# Fitting a minibinder to the helices of FAM136A

The binder covers a long, mostly helical surface of FAM136A, a protein taken here from a rosid plant. Aromatic side chains cluster beside a loop at one end, polar groups dot the middle, and leucine and methionine mix with charged residues toward the other end.

Target sequence: MDHIAAMEQQMVSERMRRKLNEVNTSAQTHLSPVQDHINFTLQQAYFKCAYECFDRRRKQEEISNCVEHCSAPVLNAQQVFENEMARFQERLNRSLAVCQDKFETAKLQKVGSDAIPALESCVEQSIQDSLNSLPHLVKRLKTSFSIKDEAK

Starting binder, 92 residues: GIRAIWRDFKAKFLELWKEWKKTGDKKEFKRKYEALAAKYNAKLVEAKKKIERKILAGMQLRAERPLARAQGIPPESTAKVAELEAEIEANS

The predicted pose of the binder on its target:
């Protein structure tokens, strides 16, 4: 009897783990063009800008200020990217924490036979909400960085 | 981190400018700048990849702990948790 229940719990855990892997894979796929834009377009523009700061007649402070101004676009883009990733991670974490709280409440109310299926359903919804949010997150980042969308 | 790499680049940039100011050798200056920029571009790309790997591992780790608790297993005893914690540390 307990062997069957343990096997069912293991199968539930494996299903949820596979869906969590989908979030990681989908995030990598959706975010790669944005990270590539930062790394190869904006970062290369910085180094080109910094090269043009060199002037033998300038004072050291003038050179330092010139290079600092060159960095603003790439640093701002990286900060926005990191902030959006942190918000994405925190939203998923909060949603999973709600699922855990519901599970523990169900155990305290001694409705334990229904607690595991309810936990799975809650986690699946959290994962699906995160997957559904990724295209919107990427669109906001592309708009923020003026990355042109693909034509239909 | 990334800020330290930018600060170090700026210090090396100023060293190169001072050298050029003394020598006037434009070909040597351009060659050295291109090498410097390539080196620091690679450092920045690697640092950003580490941040991305750390974030993704952290998301999965955060989800693995409730799954272990639902099974009645201490999260610290699972191989997957240990793997993810090692990945986070390797990218810190």
């Amino acid at each position: 009897m307990d062997h069957i229940a343990a096997m069912e719990q293991q199968m539930v855990s494996e299903r949820m783990r596979r869906k969590l892997n989908e979030v990681n894979t989908s995030a990598q796929t959706h975010l790669s063009p944005v990270q590539d834009h930062i790394n190869f377009t904006l970062q290369q523009a910085y180094f080109k800008c910094a090269y043009e700061c060199f002037d033998r007649r300038r004072k050291q402070e003038e050179i330092s200020n010139c290079v600092e101004h060159c960095s603003a676009p790439v640093l701002n883009a990286q900060q926005v990217f990191e902030n959006e990733m942190a918000r994405f991670q925190e939203r998923l974490n909060r949603s999973l924490a709600v699922c855990q709280d519901k599970f523990e409440t169900a155990k305290l109310q001694k409705v334990g036979s229904d607690a595991i299926p309810a936990l799975e359903s809650c986690v699946e919804q959290s994962i699906q909400d995160s997957l559904n949010s990724l295209p919107h997150l990427v669109k906001r980042l592309k708009t923020s960085f003026s990355i042109k969308d693909e034509a239909k | 981190g990334i800020r330290a790499i930018w600060r170090d680049f700026k210090a090396k940039f100023l060293e190169l400018w001072k050298e050029w100011k003394k020598t006037g050798d434009k070909k040597e200056f351009k060659r050295k700048y291109e090498a410097l920029a390539a080196k620091y571009n690679a450092k920045l790309v690697e640092a950003k990849k580490k941040i991305e790997r750390k974030i993704l591992a952290g998301m999965q780790l955060r989800a693995e702990r409730p799954l272990a608790r639902a099974q009645g297993i201490p999260p610290e005893s699972t191989a997957k948790v240990a793997e993810l914690e090692a990945e986070i540390e390797a990218n810190s």

Every structure and effect on binding described here is computed, not measured in an experiment. Each variant is compared with its parent, the best design so far. Edited positions always belong to the binder, which meets the target with two helices.

## 1. Positions 33 and 64

Problem: In helix 2, binder Y33 lies against target Y51 and F54 and hydrogen-bonds to the F47 backbone, while binder E64 forms a salt bridge with target R17. What follows from Y to Q at position 33 and E to R at position 64?

Solution: Predicted binding is greatly reduced, and no reliable placement emerges. Losing the ring and bringing two positive charges together may both contribute.

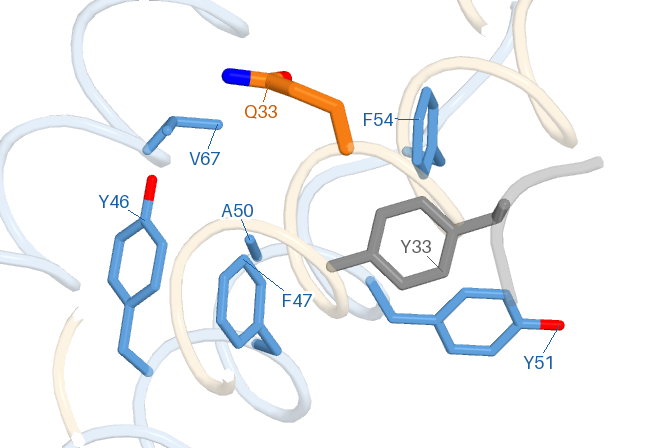
Y (gray) to Q (orange) at position 33, overlaid on the parent's pose, with target F47, Y51 and F54 in blue. Only one of the repeated predictions is pictured each time, with dashes for its possible hydrogen bonds; a bond that most other predictions lack is treated as absent in the text.

## 2. Positions 33 and 71

Problem: Binder Y33 sits in the aromatic cluster, and binder Q71, far along helix 2, hydrogen-bonds to target S13. How do Y to L at position 33 and Q to I at position 71 fare?

Solution: The variant comes out far behind in the prediction. Leucine touches only target Y51, while isoleucine meets target Q9 and S13. Neither side chain can hydrogen-bond, which may explain part of the loss.

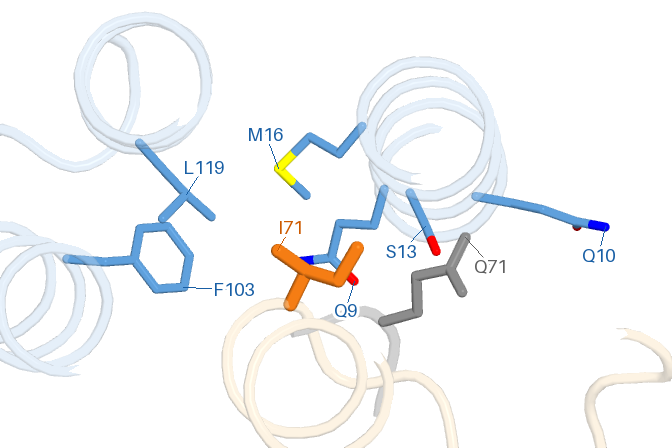
Q to I at position 71, with target Q9, Q10 and S13.

## 3. Position 63

Problem: Binder A63, in helix 2, rests against target L20. What does A to G at position 63 do?

Solution: Predicted binding is sharply reduced, and the binder's placement becomes uncertain. Glycine removes the contacting methyl group and probably loosens the helix too.

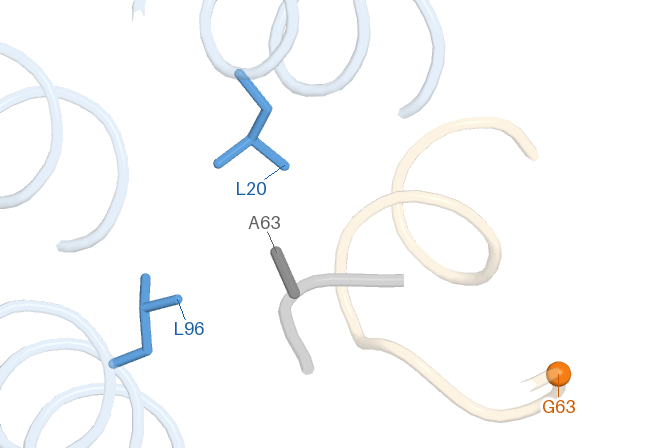
A to G at position 63, overlaid on the parent's pose, with target L20 and L96.

## 4. Position 33

Problem: Binder Y33 touches target Y51 and F54 and bonds to the F47 backbone. What happens with Y to M at position 33 alone?

Solution: This variant comes out far behind in the prediction. Methionine reaches target Y51 and F54 but loses the hydrogen bond, and helix 1 loses some contact with target K59 and I63. Tyrosine's rigid ring, its hydroxyl or both seem to matter.

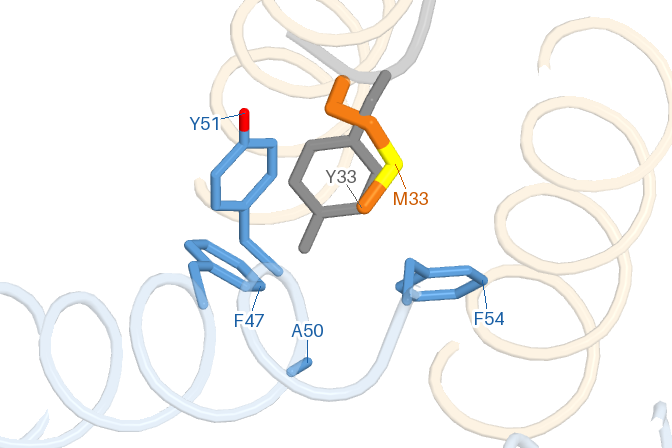
Y to M at position 33, with target F47, Y51 and F54.

## 5. Positions 10 and 33

Problem: Binder K10, in helix 1, forms a salt bridge with target E68, and binder Y33 occupies the aromatic cluster. What about K to R at position 10 with Y to N at position 33?

Solution: Predicted binding is reduced. Arginine touches target V67 without the salt bridge, and asparagine only grazes target Y51. The missing tyrosine is a likely cause, though the contacts do not explain why this loss is milder than with methionine.

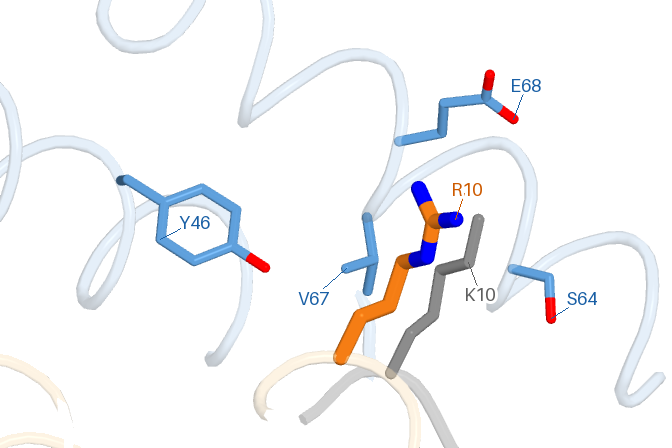
K to R at position 10, with target S64, V67 and E68.

## 6. Positions 56 and 62

Problem: In helix 2, binder L56 meets target N24 and Q28, and binder R62 meets target N93. What comes of L to P at position 56 and R to L at position 62?

Solution: The pair comes out far behind in the prediction, without a dependable bound structure. Proline plausibly disrupts the helix, although the edits cannot be separated.

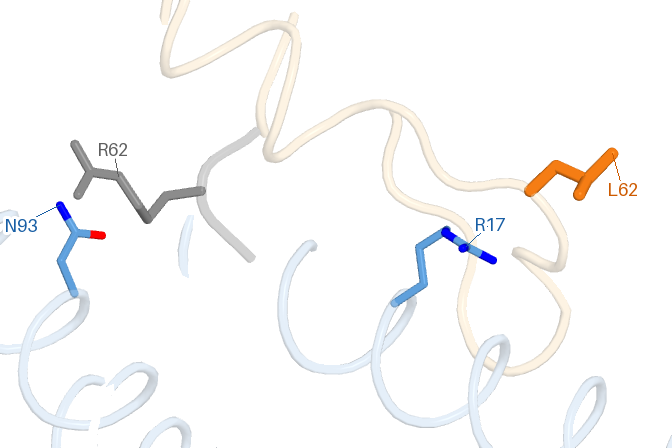
R to L at position 62, overlaid on the parent's pose, with target R17 and N93.

## 7. Positions 17 and 48

Problem: Binder W17, in helix 1, touches target F54, K59, Q60 and I63 and bonds to the D55 backbone. Binder K48, in helix 2, hydrogen-bonds to target N39 and Q43 and touches Q78. What do W to F at position 17 and K to W at position 48 change?

Solution: Predicted binding is essentially unchanged, so the starting design remains the parent. Phenylalanine retains only target F54 and I63, while the new tryptophan covers target I38, Q78 and F81 and bonds to Q43. Gains and losses may cancel.

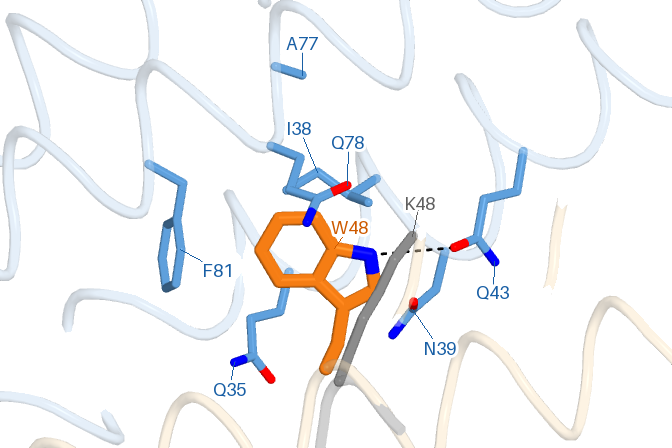
K to W at position 48, with target I38, Q43, Q78 and F81.

## 8. Positions 55 and 69

Problem: In helix 2, binder I55 touches target M85, while binder R69 has no lasting partner. How do I to Y at position 55 and R to Q at position 69 fare?

Solution: The variant comes out ahead in the prediction and becomes the parent. Tyrosine meets target A86, and glutamine lies against target Q100 and F103. Wider coverage may help, but neither edit is tested alone.

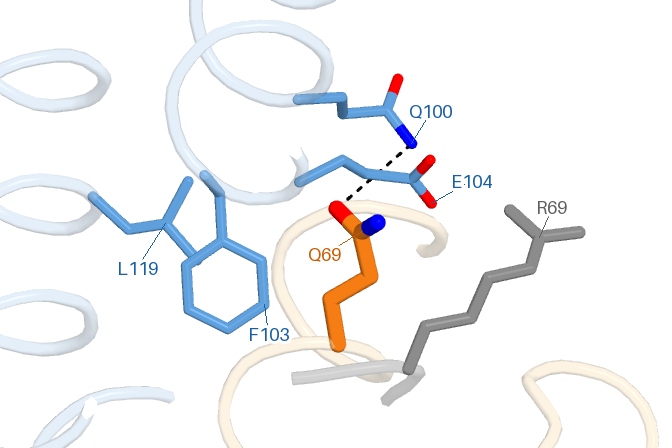
R to Q at position 69, with target Q100, F103 and E104.

## 9. Positions 13 and 14

Problem: In helix 1, binder F13 contacts target A50, F54, I63 and V67, and binder L14 contacts target Q60 and I63. What follows from F to H at position 13 and L to V at position 14?

Solution: The prediction is about level, and the parent stays. Histidine keeps target A50 and F54, and valine shifts to target F54. The lost contacts may contribute little.

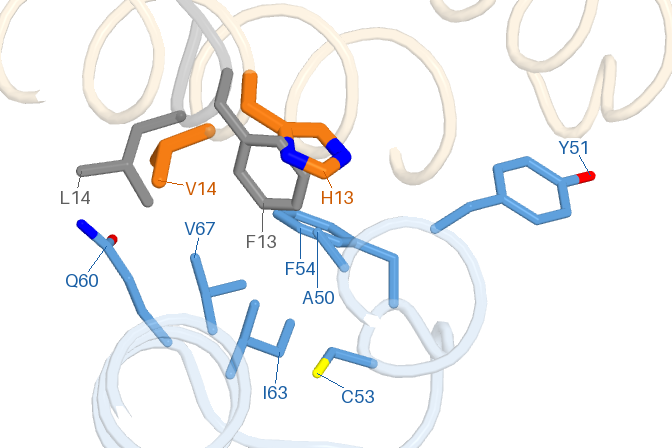
F to H at position 13 and L to V at position 14, with target A50, F54 and I63.

## 10. Position 13

Problem: Binder F13 still spans target A50, F54, I63 and V67. What does F to A at position 13 do?

Solution: Predicted binding is improved, and the edit is carried forward. Alanine touches only target F54, but binder Y33 gains a hydrogen bond to the target's Y51 backbone, and binder K10 reaches target V67. Removing bulk may let these neighbours settle better.

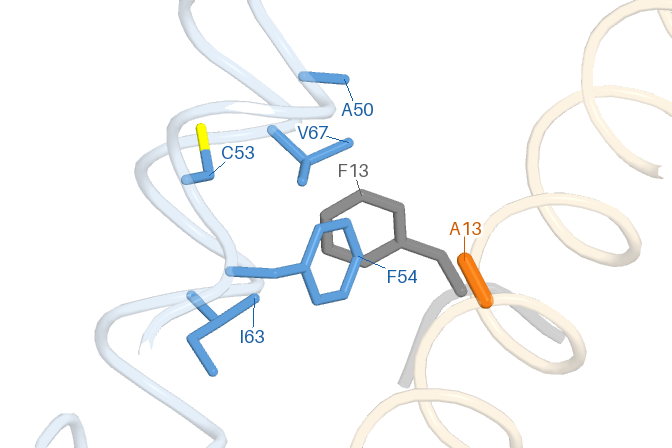
F to A at position 13, with target A50, F54, I63 and V67.

## 11. Positions 9 and 71

Problem: Binder F9, in helix 1, leans on target Y46 and F47, and binder Q71 now touches target Q10 and S13. What about F to W at position 9 with Q to H at position 71?

Solution: Predicted binding is about the same, and neither edit is kept. Tryptophan hydrogen-bonds to target Y46 and touches F47, while histidine meets target Q9. Contacts lost by binder K10 and L14 may offset the new bond.

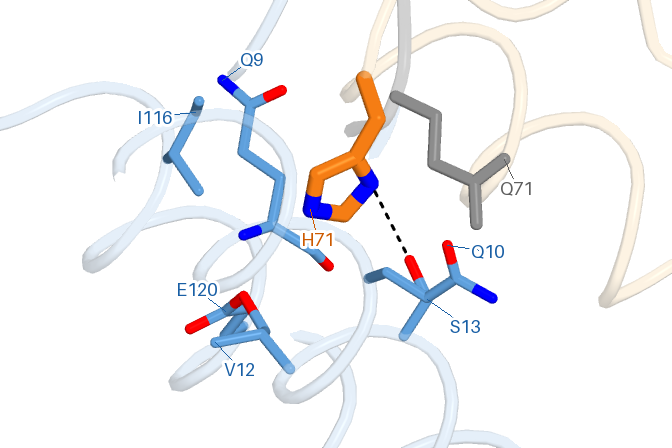
Q to H at position 71, with target Q9, Q10 and S13.

## 12. Positions 13 and 66

Problem: Binder A13 touches target F54, and binder P66, in helix 2, touches target Q100 and V123. What comes of A to G at position 13 and P to I at position 66?

Solution: The variant comes out roughly even in the prediction, so the parent stays. Glycine only brushes target F54, and isoleucine meets target L96 and Q100. Adding glycine and removing proline could have opposing effects on helix stability.

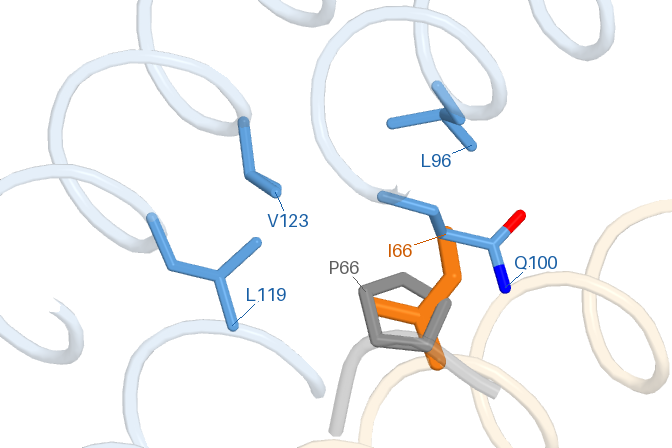
P to I at position 66, with target L96, Q100 and V123.

## 13. Positions 48 and 62

Problem: Binder K48 now bonds to target Q43 and touches Q78, while binder R62 rests on target N93. How do K to Q at position 48 and R to E at position 62 fare?

Solution: Together they come out ahead in the prediction, and both are kept. Glutamine hydrogen-bonds to target Q35 and touches I38 and N39, while glutamate stays beside target N93. Binder I51 gains target F81, and binder E52 gains target Q28 and L31, suggesting a closer fit in the middle.

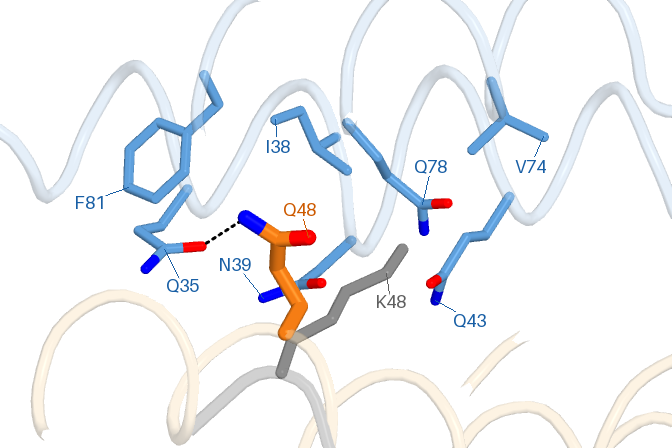
K to Q at position 48, with target Q35, I38 and N39.

## 14. Position 21

Problem: Binder K21, in helix 1, touches the target's loop residue R56 and bonds to it through its own backbone. What does K to W at position 21 change?

Solution: Predicted binding is effectively unchanged, so lysine stays. Tryptophan preserves both interactions and adds a hydrogen bond to the target's R56 backbone, which may be worth little at the rim, where water competes.

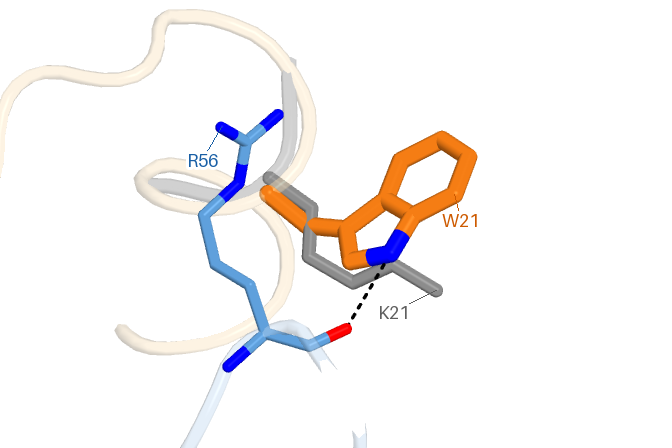
K to W at position 21, with target R56.

## 15. Positions 9 and 55

Problem: Binder F9 meets target Y46 and F47. Binder Y55 now lies across target E82, M85, A86 and Q89, hydrogen-bonding to E82 and, through its backbone, Q89. What follows from F to I at position 9 and Y to Q at position 55?

Solution: Predicted binding is reduced, and the parent stays. Isoleucine retains only target F47, and glutamine only the backbone bond to target Q89. Losing either broad ring could be responsible.

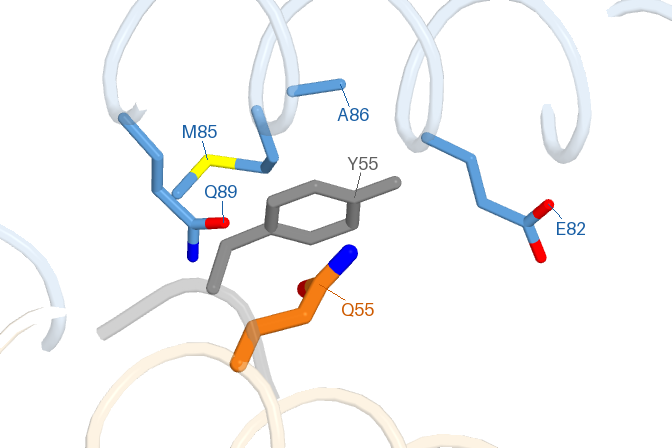
Y to Q at position 55, with target E82, M85, A86 and Q89.

## 16. Positions 6 and 63

Problem: Binder W6, in helix 1, covers target Y46, S71, V74 and L75, while binder A63 now scarcely reaches target L20 and L96. What about W to L at position 6 with A to L at position 63?

Solution: Predicted binding is improved, and both edits are kept. Binder L6 retains target Y46 and L75, and binder L63 reaches target M16, R17, L20 and I127. Filling this largely nonpolar site is a plausible reason, consistent with the glycine result, though position 6 may contribute.

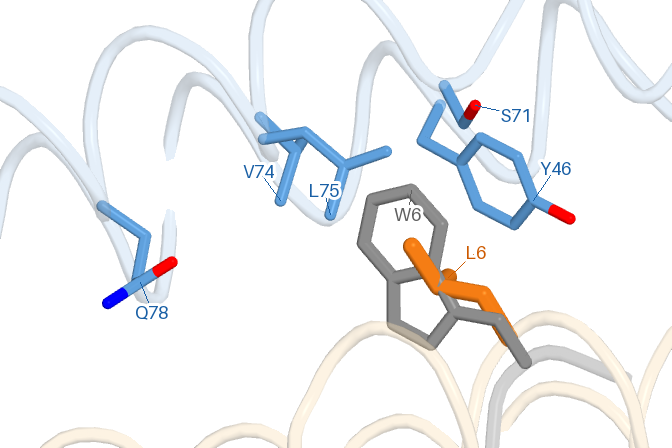
W to L at position 6, with target Y46, V74 and L75.

## The best design

Variant 16 is the overall best and comes out far ahead of the start in the prediction. Its edited residues are L6, A13, Q48, Y55, E62, L63 and Q69.

Final sequence: GIRAILRDFKAKALELWKEWKKTGDKKEFKRKYEALAAKYNAKLVEAQKKIERKYLAGMQLELERPLAQAQGIPPESTAKVAELEAEIEANS

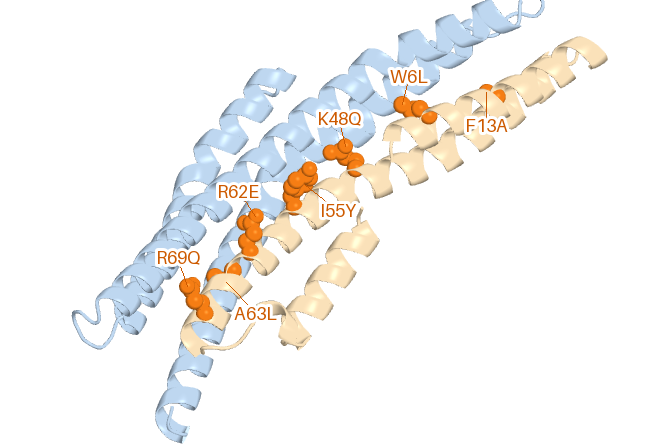
The final complex, with the target pale blue, the binder pale orange and side chains that differ from the start as orange spheres.

## What does this target want from a binder?

At the target's F47, Y51 and F54 cluster, the predictions favor tyrosine at binder position 33, combining ring contact with hydrogen bonds to the target backbone. Binder F9, W17 and W20 cover the surrounding surface, while position 13 does better with alanine than phenylalanine.

Along helix 2, the favored designs place glutamine at 48 beside target Q35, tyrosine at 55 across target E82 and M85, glutamate at 62 beside target N93, leucine at 63 against target M16 and L20, and glutamine at 69 against target Q100 and F103. Each arrives with another edit, so its own contribution is uncertain.

The predictions argue most directly against replacing binder Y33 or putting glycine at 63. Paired edits also suggest avoiding proline at 56, a positive charge at 64 facing target R17, and the joint loss of the rings at 9 and 55.